The target was a DUF3291 domain-containing protein from a Gemmatimonadota bacterium.

Target sequence: MPRLAFFTFAILRAPRQHPDSASFLAAIDPTNAAAERAEGFLDQSRVDPDTGRHSWGEPVLPSFVAPDDAPQVTRSLSLWQDLETVFAYAYGGQHAESLRQRKAWFRPPEWPSYVAWWVDETHQPTWDEAVTKLERLHAMGSTPAAFTFKQAFDAEGRPTEVERHRVKRIVEANSGDE

Starting binder sequence: MEERIRAVVEEDGISVEDALDEARSFDRPGGPPIIFFSTLSQDFIDLLMDEEARKEMIEYLERERERQRRRR

Co-folded model of the target and the binder:
């Protein structure tokens, strides 16, 4: 079964040590834990706490990012069963206060903030691959090789749409209000 | 459609400015940075996912913002 790779990218307004970034940093561990509990989550890149090495290769910067912004870049790379499972994770449970927090944390993007693409069942994505996909999305818009939820493709490269009733079931399952 | 959009925005308790920002974020390639914390209702998300409804939502919210600015 093909798997869906999902890469997110943003640049913080304030340095990580600045008080304005404290709530973002505090949100990282709960966010990662929520992903790992989410229906259809398969795996994600992690940092080895002993060595500092990333499990899916070392991070690289997109070509459109100024080198001075590198310390404020934040990113994630994960594998999911399909489009609906990652959509439910990405847009489930949000509220107005969280929306204002996101606006306070991140610079307004002039580039894509995420990209999705299908991989073979045994393929493990790398940060280098993910950056290439984001750059392709930025240059060309959605294609079967690299796409967004708005203009998505199935594993055979055919246009498809997020199935909303399935997403709602998954969001309910992920909330933990059983 | 306009009444439905109004009802959904009012039910969520979100300001016109924040609702407009969210709808525009969803329209951009690659959208906003993704953080798992959200309380937007699934009815709100349904409107965002329908391309025609999202366009109508943005137009309605732009008019509502202009109306609010003129009253102030």
């Amino acid at each position: 079964m093909p798997r869906l790779a999902f890469f997110t990218f943003a640049i913080l307004r304030a340095p990580r040590q600045h008080p304005d970034s404290a709530s973002f940093l505090a949100a990282i561990d709960p966010t990662n834990a929520a992903a790992e509990r989410a229906e259809g989550f398969l795996d994600q890149s992690r940092v080895d706490p002993d060595t500092g090495r990333h499990s899916w290769g070392e991070p690289v910067l997109p070509s459109f990012v100024a080198p001075d912004d590198a310390p404020q870049v934040t990113r994630s790379l994960s594998l999911w069963q399909d489009l609906e499972t990652v959509f439910a994770y990405a847009y489930g449970g949000q509220h107005a206060e969280s929306l204002r927090q996101r606006k306070a944390w991140f610079r307004p993007p002039e580039w894509p903030s995420y990209v999705a693409w299908w991989v073979d069942e045994t393929h493990q994505p790398t940060w280098d691959e993910a950056v290439t996909k984001l750059e392709r999305l930025h240059a060309m818009g959605s294609t079967p090789a690299a796409f967004t939820f708005k203009q998505a493709f199935d594993a055979e490269g055919r246009p498809t749409e997020v199935e909303r009733h399935r997403v709602k079931r998954i969001v309910e399952a992920n909330s933990g209000d059983e | 459609m306009e009444e439905r959009i109004r009802a959904v925005v009012e039910e969520d308790g979100i300001s016109v400015e924040d609702a407009l920002d969210e709808a525009r974020s969803f329209d951009r390639p690659g959208g906003p940075p993704i953080i798992f914390f959200s309380t937007l209702s699934q009815d709100f998300i349904d409107l965002l996912m329908d391309e025609e409804a999202r366009k109508e939502m943005i137009e309605y919210l732009e008019r509502e913002r202009e109306r609010q600015r003129r009253r102030r």

Every structure and every effect on binding described here came from a model that predicts complexes and scores their interfaces; none was measured.

The first step replaced I with F at binder position 45, and predicted binding was weaker. In the binder's third helix, I45 had rested against the target's F87 and R164. With phenylalanine there, the binder could not be placed reliably, so it is only an inference that the rigid ring fitted this spot less well than the smaller, branched side chain. The starting design remained the baseline.

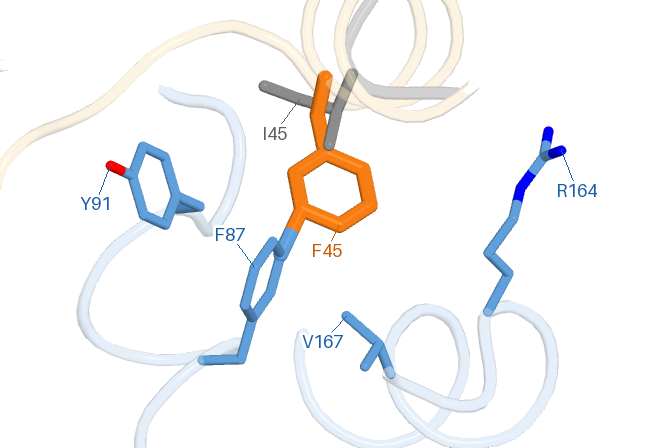
I to F at position 45, with the old side chain in gray, the new one in orange, and target residues F87, Y91, R164 and V167 in blue. In every panel, a dashed line is a polar contact in that particular model; a bond that most other predictions lack is treated as absent in the text.

Next came I to G at position 35, which left the modelled interface about as good as before. This loop residue gave up its packing against the target's F106 and formed a main-chain hydrogen bond with target A90. One interaction may have paid for the other, and the replacement was not kept.

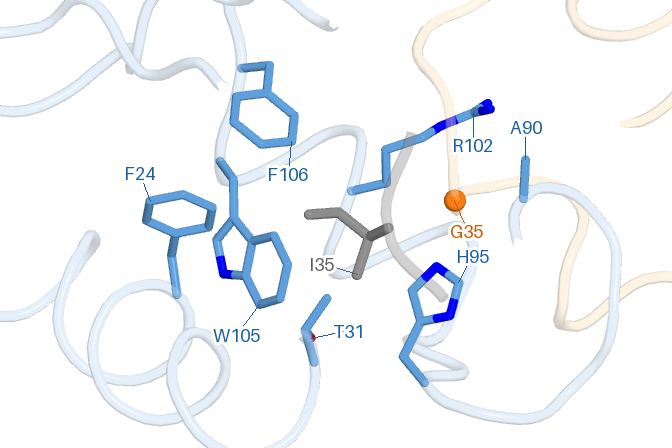
I to G at position 35, among target residues A90, R102, W105 and F106.

E to I at position 22, together with P to F at position 32, gave a comparable predicted binder and was set aside. The isoleucine still lay against target L99 but could not keep the glutamate's salt bridge to target R102. The phenylalanine, like the proline before it, only grazed the target, so its added nonpolar surface apparently found little use.

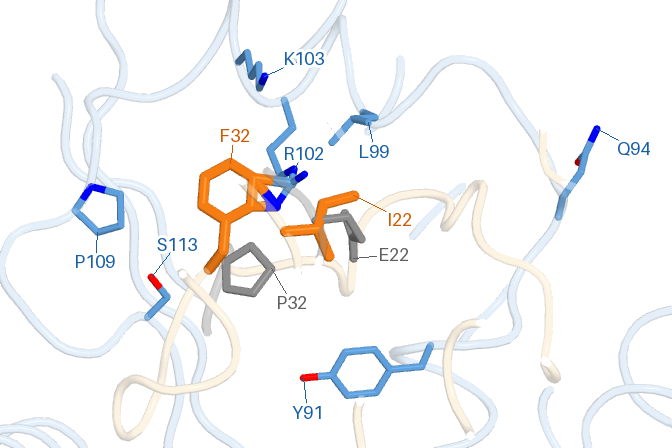
E to I at position 22 and P to F at position 32, with target residues Y91, L99, R102 and S113.

The following step combined I to V at position 35, F to Y at position 36 and L to Y at position 40. The variant was inferior by the score and was dropped. In the baseline, binder I35 had touched target F106 and binder F36 had touched target T31, while binder L40 had no consistent partner. The new pose was too uncertain to show which replacement did the harm.

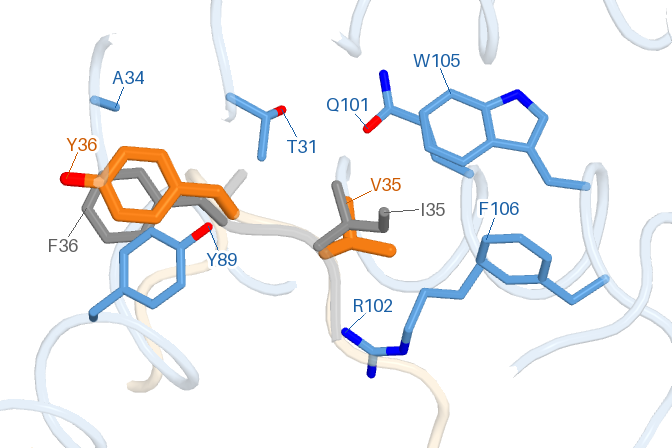
I to V at position 35 and F to Y at position 36, near target residues T31, A34, W105 and F106.

With P to F at position 29, predicted binding became much stronger. The proline, at the end of the binder's second helix, had only skimmed target P112, T148 and K150. The phenylalanine lay along the target loop of P109, E110, W111 and P112, and the backbone of binder G30 gained a hydrogen bond to target Y114. Prolines and tryptophan offer broad nonpolar surfaces that suit an aromatic ring, which probably explains much of the gain. This design became the baseline.

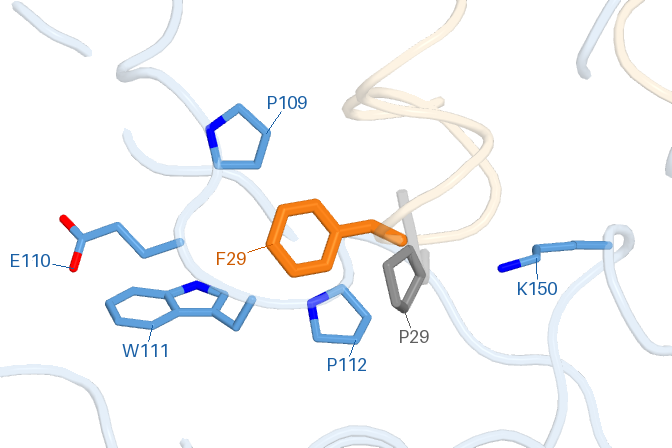
P to F at position 29, beside target residues P109, E110, W111 and P112.

I to F at position 34 and F to Y at position 36 were then made together, and the modelled interface improved. Binder residue 34 kept its contact with target Y91 and exchanged target T8 for R102. Binder residue 36 moved from target A27, T31 and W105 to Y89, and binder T39 settled against target S98. The loop seemed to have found a better seat, though neither replacement could be credited alone. Both were carried forward.

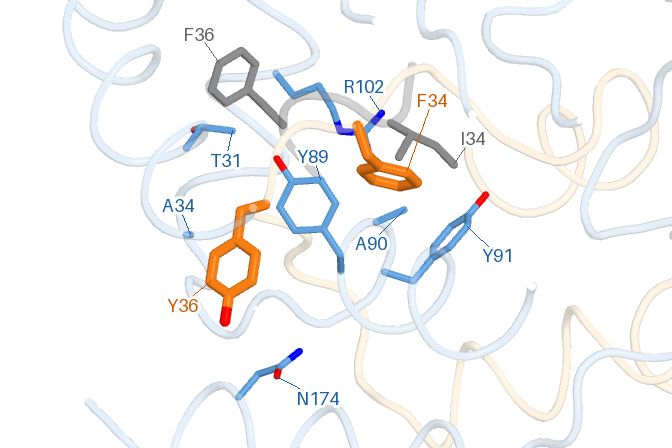
I to F at position 34 and F to Y at position 36, with the old binder laid onto the new pose near target residues Y89, Y91 and R102.

E to R at position 22 produced a poorer predicted binder, so the glutamate stayed. It had leaned on target L99 and paired with target R102, whereas the arginine held no lasting contact; binder P32 also lost its packing against R102. Since isoleucine had been tolerated here in an earlier pair, the trouble was plausibly a positive charge facing a positive patch, more than the missing salt bridge itself.

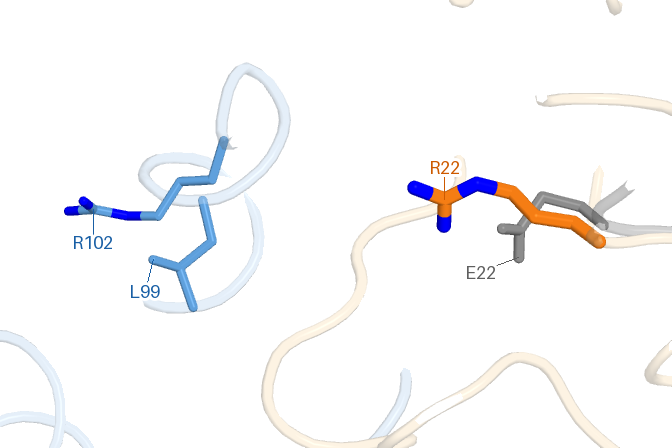
E to R at position 22, with target residues L99 and R102.

P to G at position 32 with Q to F at position 42 came out level by the score. Binder Q42 had hydrogen-bonded to target R164 and the backbone of target Y91; the phenylalanine instead packed against target V167, K168 and V171, and binder I45 lost touch with R164. The glycine shed the proline's contact with target R102, but neighboring binder P33 engaged target R102 and F106, and binder G31 bonded to target S113. Gains and losses may have cancelled, and the baseline stood.

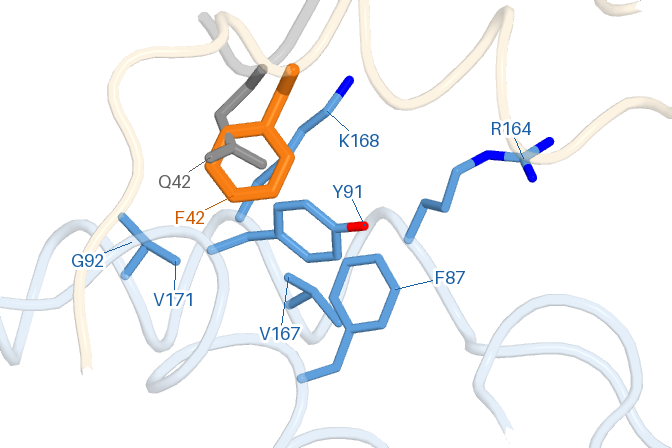
Q to F at position 42, among target residues Y91, R164, V167, K168 and V171.

After F to H at position 26, predicted binding was essentially unchanged. Either ring lay against target K150, suggesting that this helix position could accept a more polar aromatic. Added contacts, from binder F34 to target T8 and T74 and from binder M49 to target F149, brought no clear benefit, and the phenylalanine was retained.

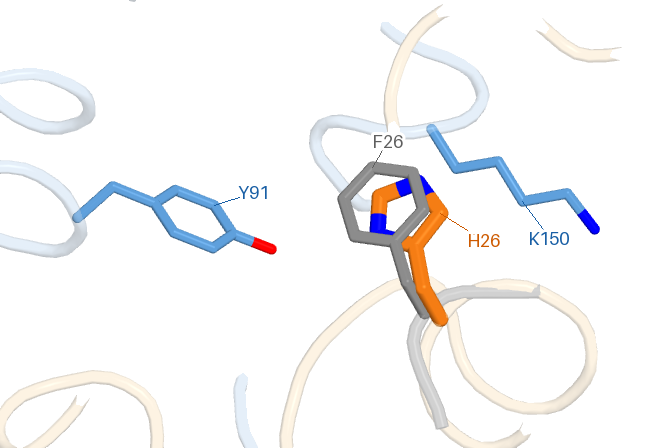
F to H at position 26, with target residues Y91 and K150.

The next step brought D to H at position 18, G to V at position 31 and F to Y at position 37. The modelled interface deteriorated sharply, and no dependable pose emerged. In the baseline, binder D18 had touched target L99 and paired with target K103, binder G31 had sat lightly by target Y91, S113 and Y114, and binder F37 had met target A27. A lost charge pair or a crowded glycine site could have been responsible, but the effects were inseparable. All were discarded.

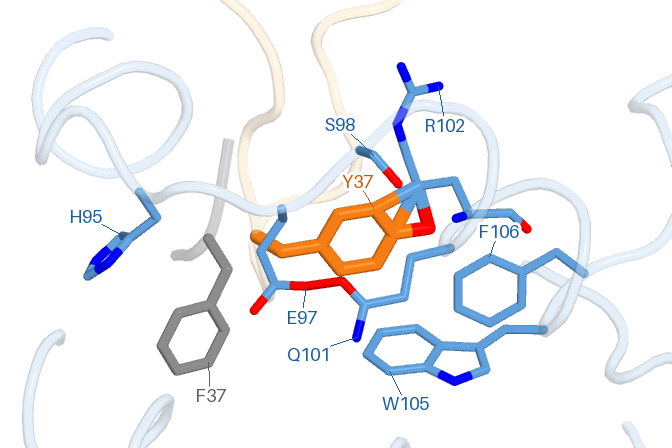
F to Y at position 37, near target residues H95, S98, R102, W105 and F106.

Y to H at position 36 made no real difference to predicted binding. The histidine kept the tyrosine's contact with target Y89, added packing against target T31 and A90, and made a main-chain hydrogen bond with A90. The contacts did not explain why these additions earned nothing, and the tyrosine stayed.

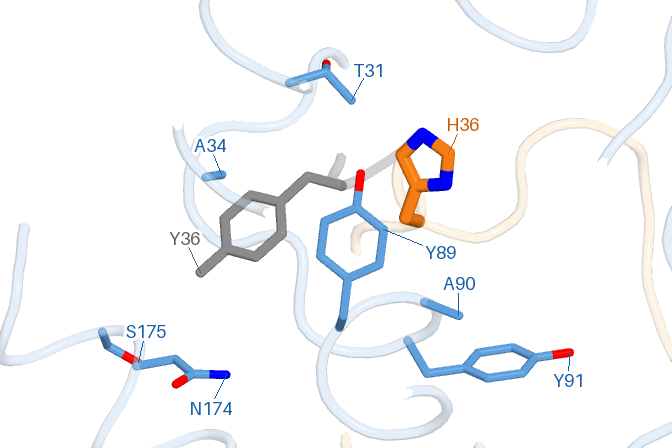
Y to H at position 36, beside target residues T31, Y89 and A90.

D to N at position 18, F to A at position 29 and P to V at position 32 together gave a far poorer predicted binder, which was rejected. The alanine lost the ring's packing along target P109 to P112 and merely brushed target P112 and T148. The asparagine reduced the salt bridge with target K103 to a hydrogen bond, while the valine still met target R102. Given the large effect of introducing binder F29 alone, its removal was the likeliest cause, although this step did not isolate it.

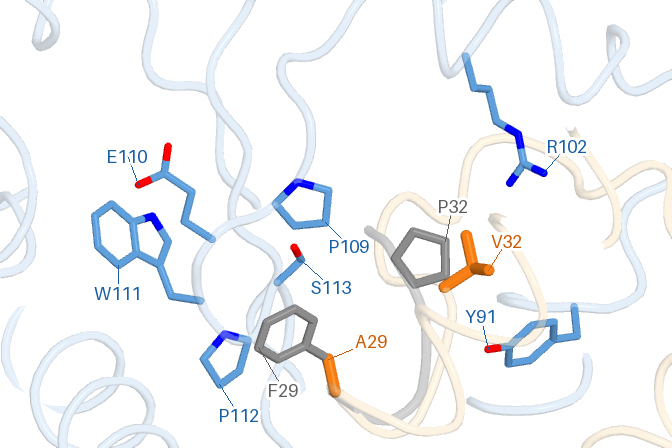
F to A at position 29 and P to V at position 32, with target residues R102, P109, E110, W111 and P112.

Another step joined F to Y at position 34, I to M at position 45 and M to D at position 49. Predicted binding was much weaker, the pose became unreliable, and none was kept. Binder I45 and M49 had shared a largely nonpolar patch around target F87, reaching Y91, V162 and R164, while binder F34 had lain against target Y91 and R102. Burying an aspartate on such a patch would be expected to cost a good deal, but the other replacements may have contributed.

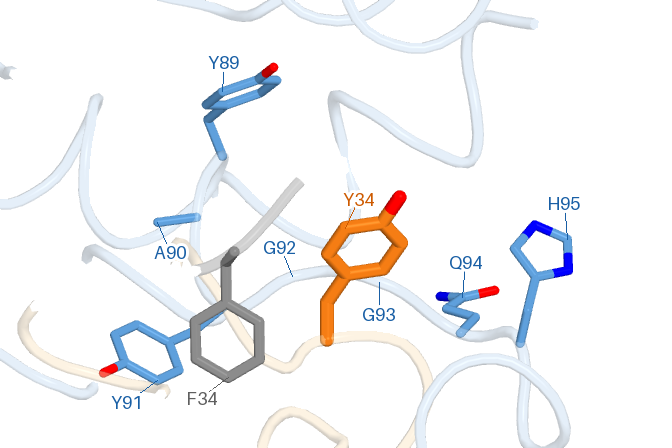
F to Y at position 34, with the variant laid onto the earlier design's pose near target residues Y89, A90, Y91 and H95.

When D to E at position 27 was paired with F to Y at position 37, the modelled interface held steady. Binder residue 27 kept its backbone hydrogen bond to target K150. The new tyrosine left target A27 and only skirted H95, A96 and R102, while binder Y36 picked up target F24, W105 and F106, perhaps in compensation. The baseline was left as it was.

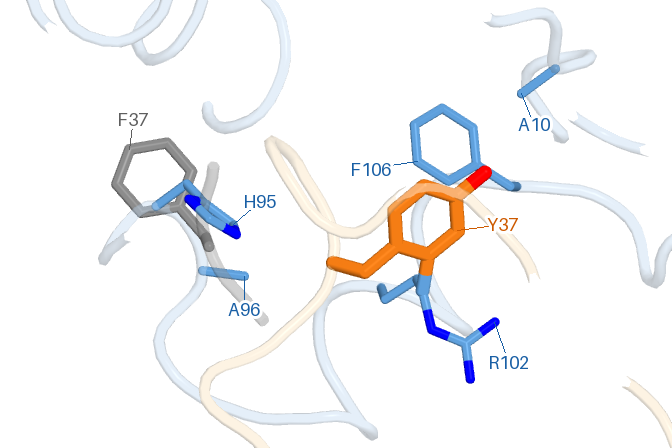
F to Y at position 37, with the old binder laid onto the new pose near target residues H95, A96 and R102.

D to N at position 27 was equivalent by the score and was not adopted. The hydrogen bond to target K150 persisted. Because it came from the binder's main chain, it was presumably indifferent to modest changes in side-chain length or charge.

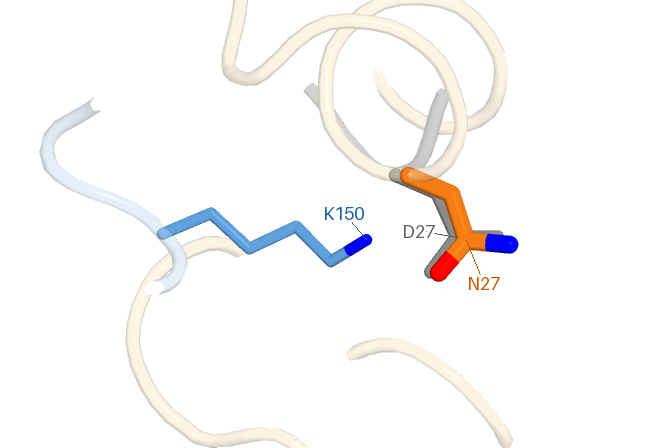
D to N at position 27, beside target K150.

P to G at position 32, I to P at position 35 and R to Y at position 65 came next, and yielded a better predicted binder. Where the isoleucine had hardly reached target A90, the new proline packed against both A90 and Y91. The glycine made only light contact, but binder P33 gained a backbone hydrogen bond to target R102 and packing against target F106, and binder F34 reached target T8. Binder residue 65, in the fourth helix, had no stable target contact before or after. Moving the rigid proline along the loop may have helped it settle, though no replacement was tested alone. All three entered the baseline.

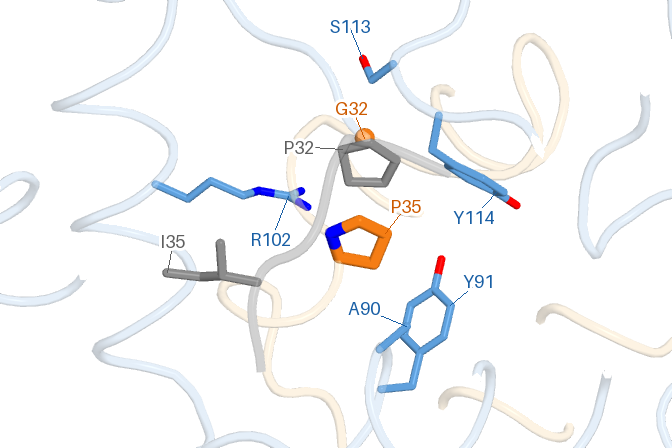
P to G at position 32 and I to P at position 35, with the old binder laid onto the new pose near target residues A90, Y91, R102 and S113.

With D to R at position 18 and G to Q at position 31, the modelled interface deteriorated. The aspartate's salt bridges to target R100 and K103 gave way to an arginine that touched target L99 but sat near the like charge of target R102. The glutamine made new hydrogen bonds to target W111 and S113. However, the pose shifted, binder D21 lost its salt bridge to target K103, and binder F29 slipped off target P109 and E110. The new contacts apparently did not repay those losses, and the pair was dropped.

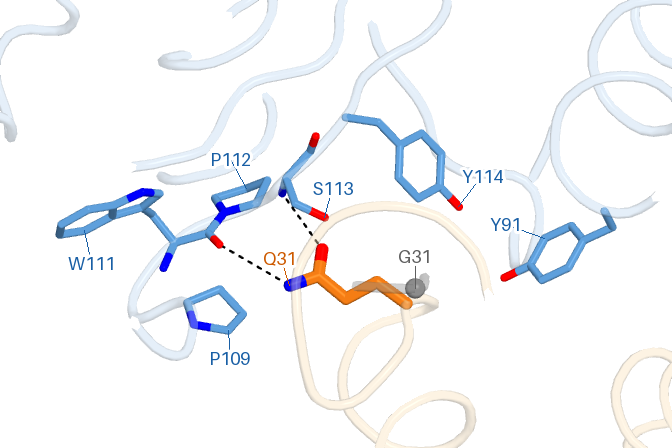
G to Q at position 31, among target residues W111, P112, S113 and Y114.

G to T at position 32 with Q to L at position 42 weakened predicted binding and was not kept. The leucine packed against target K168 and V171 but lacked the glutamine's hydrogen bonds to target Y91 and R164. The threonine made only glancing contacts, while binder P33 moved from target R102, F106 and S113 to Y91 and Y114. Those glutamine bonds had been lost before without a net penalty, so the disturbed loop may have mattered, although the two effects were not separated.

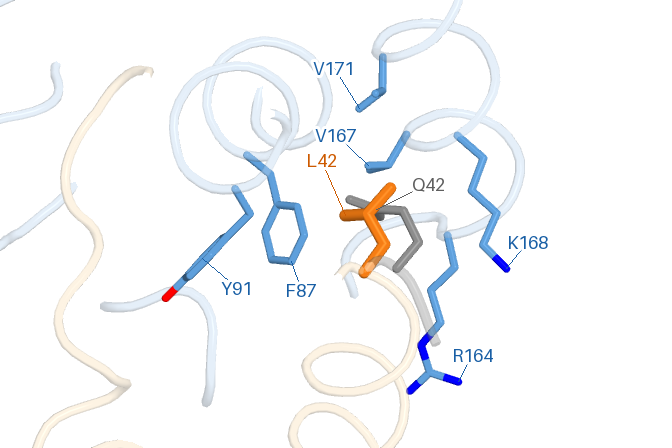
Q to L at position 42, with target residues Y91, R164, K168 and V171.

The best design overall was far superior to the start by the score, and its interface was predicted with confidence. It carried P to F at position 29, P to G at position 32, I to F at position 34, I to P at position 35, F to Y at position 36 and R to Y at position 65.

Final binder sequence: MEERIRAVVEEDGISVEDALDEARSFDRFGGGPFPYFSTLSQDFIDLLMDEEARKEMIEYLEREYERQRRRR

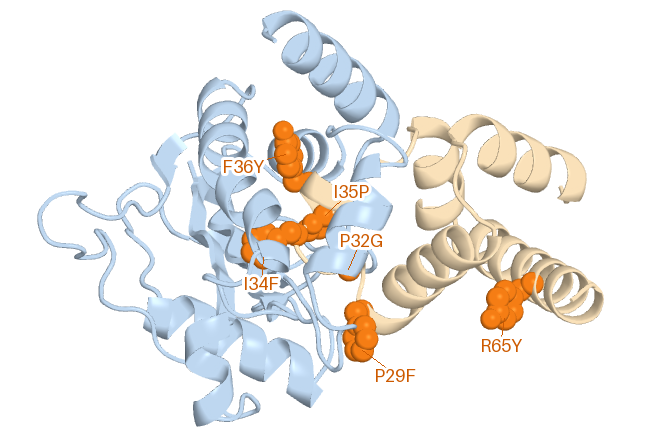
The whole final complex, with the target in pale blue, the binder in pale orange and the side chains that differ from the start as orange spheres.

What the predictions favored most clearly was an aromatic ring at binder position 29, lying along target P109 to P112. They also favored a closely fitted binder loop, with glycines at 31 and 32, prolines at 33 and 35, and aromatics at 34, 36 and 37. In the best design, binder F34 lay by target T8, A10 and F106, binder P35 and Y36 covered target Y89 to Y91, and binder F37 met target F24 and W105. The evidence for this loop came mostly from combined replacements.

On either side, the favored design set acidic binder residues 18, 21 and 22 against target R100, R102 and K103, and aliphatic residues 45 and 49 against target F87, with binder Q42 and D46 making polar contacts around target R164. Binder positions 26, 27 and 36 tolerated the similar side chains tried alone. The predictions argued against positive charge facing the target's basic patch and against phenylalanine at 45. Less directly, they disfavored a small residue at 29, a charge at 49, and larger residues at 31, even when these added contacts of their own.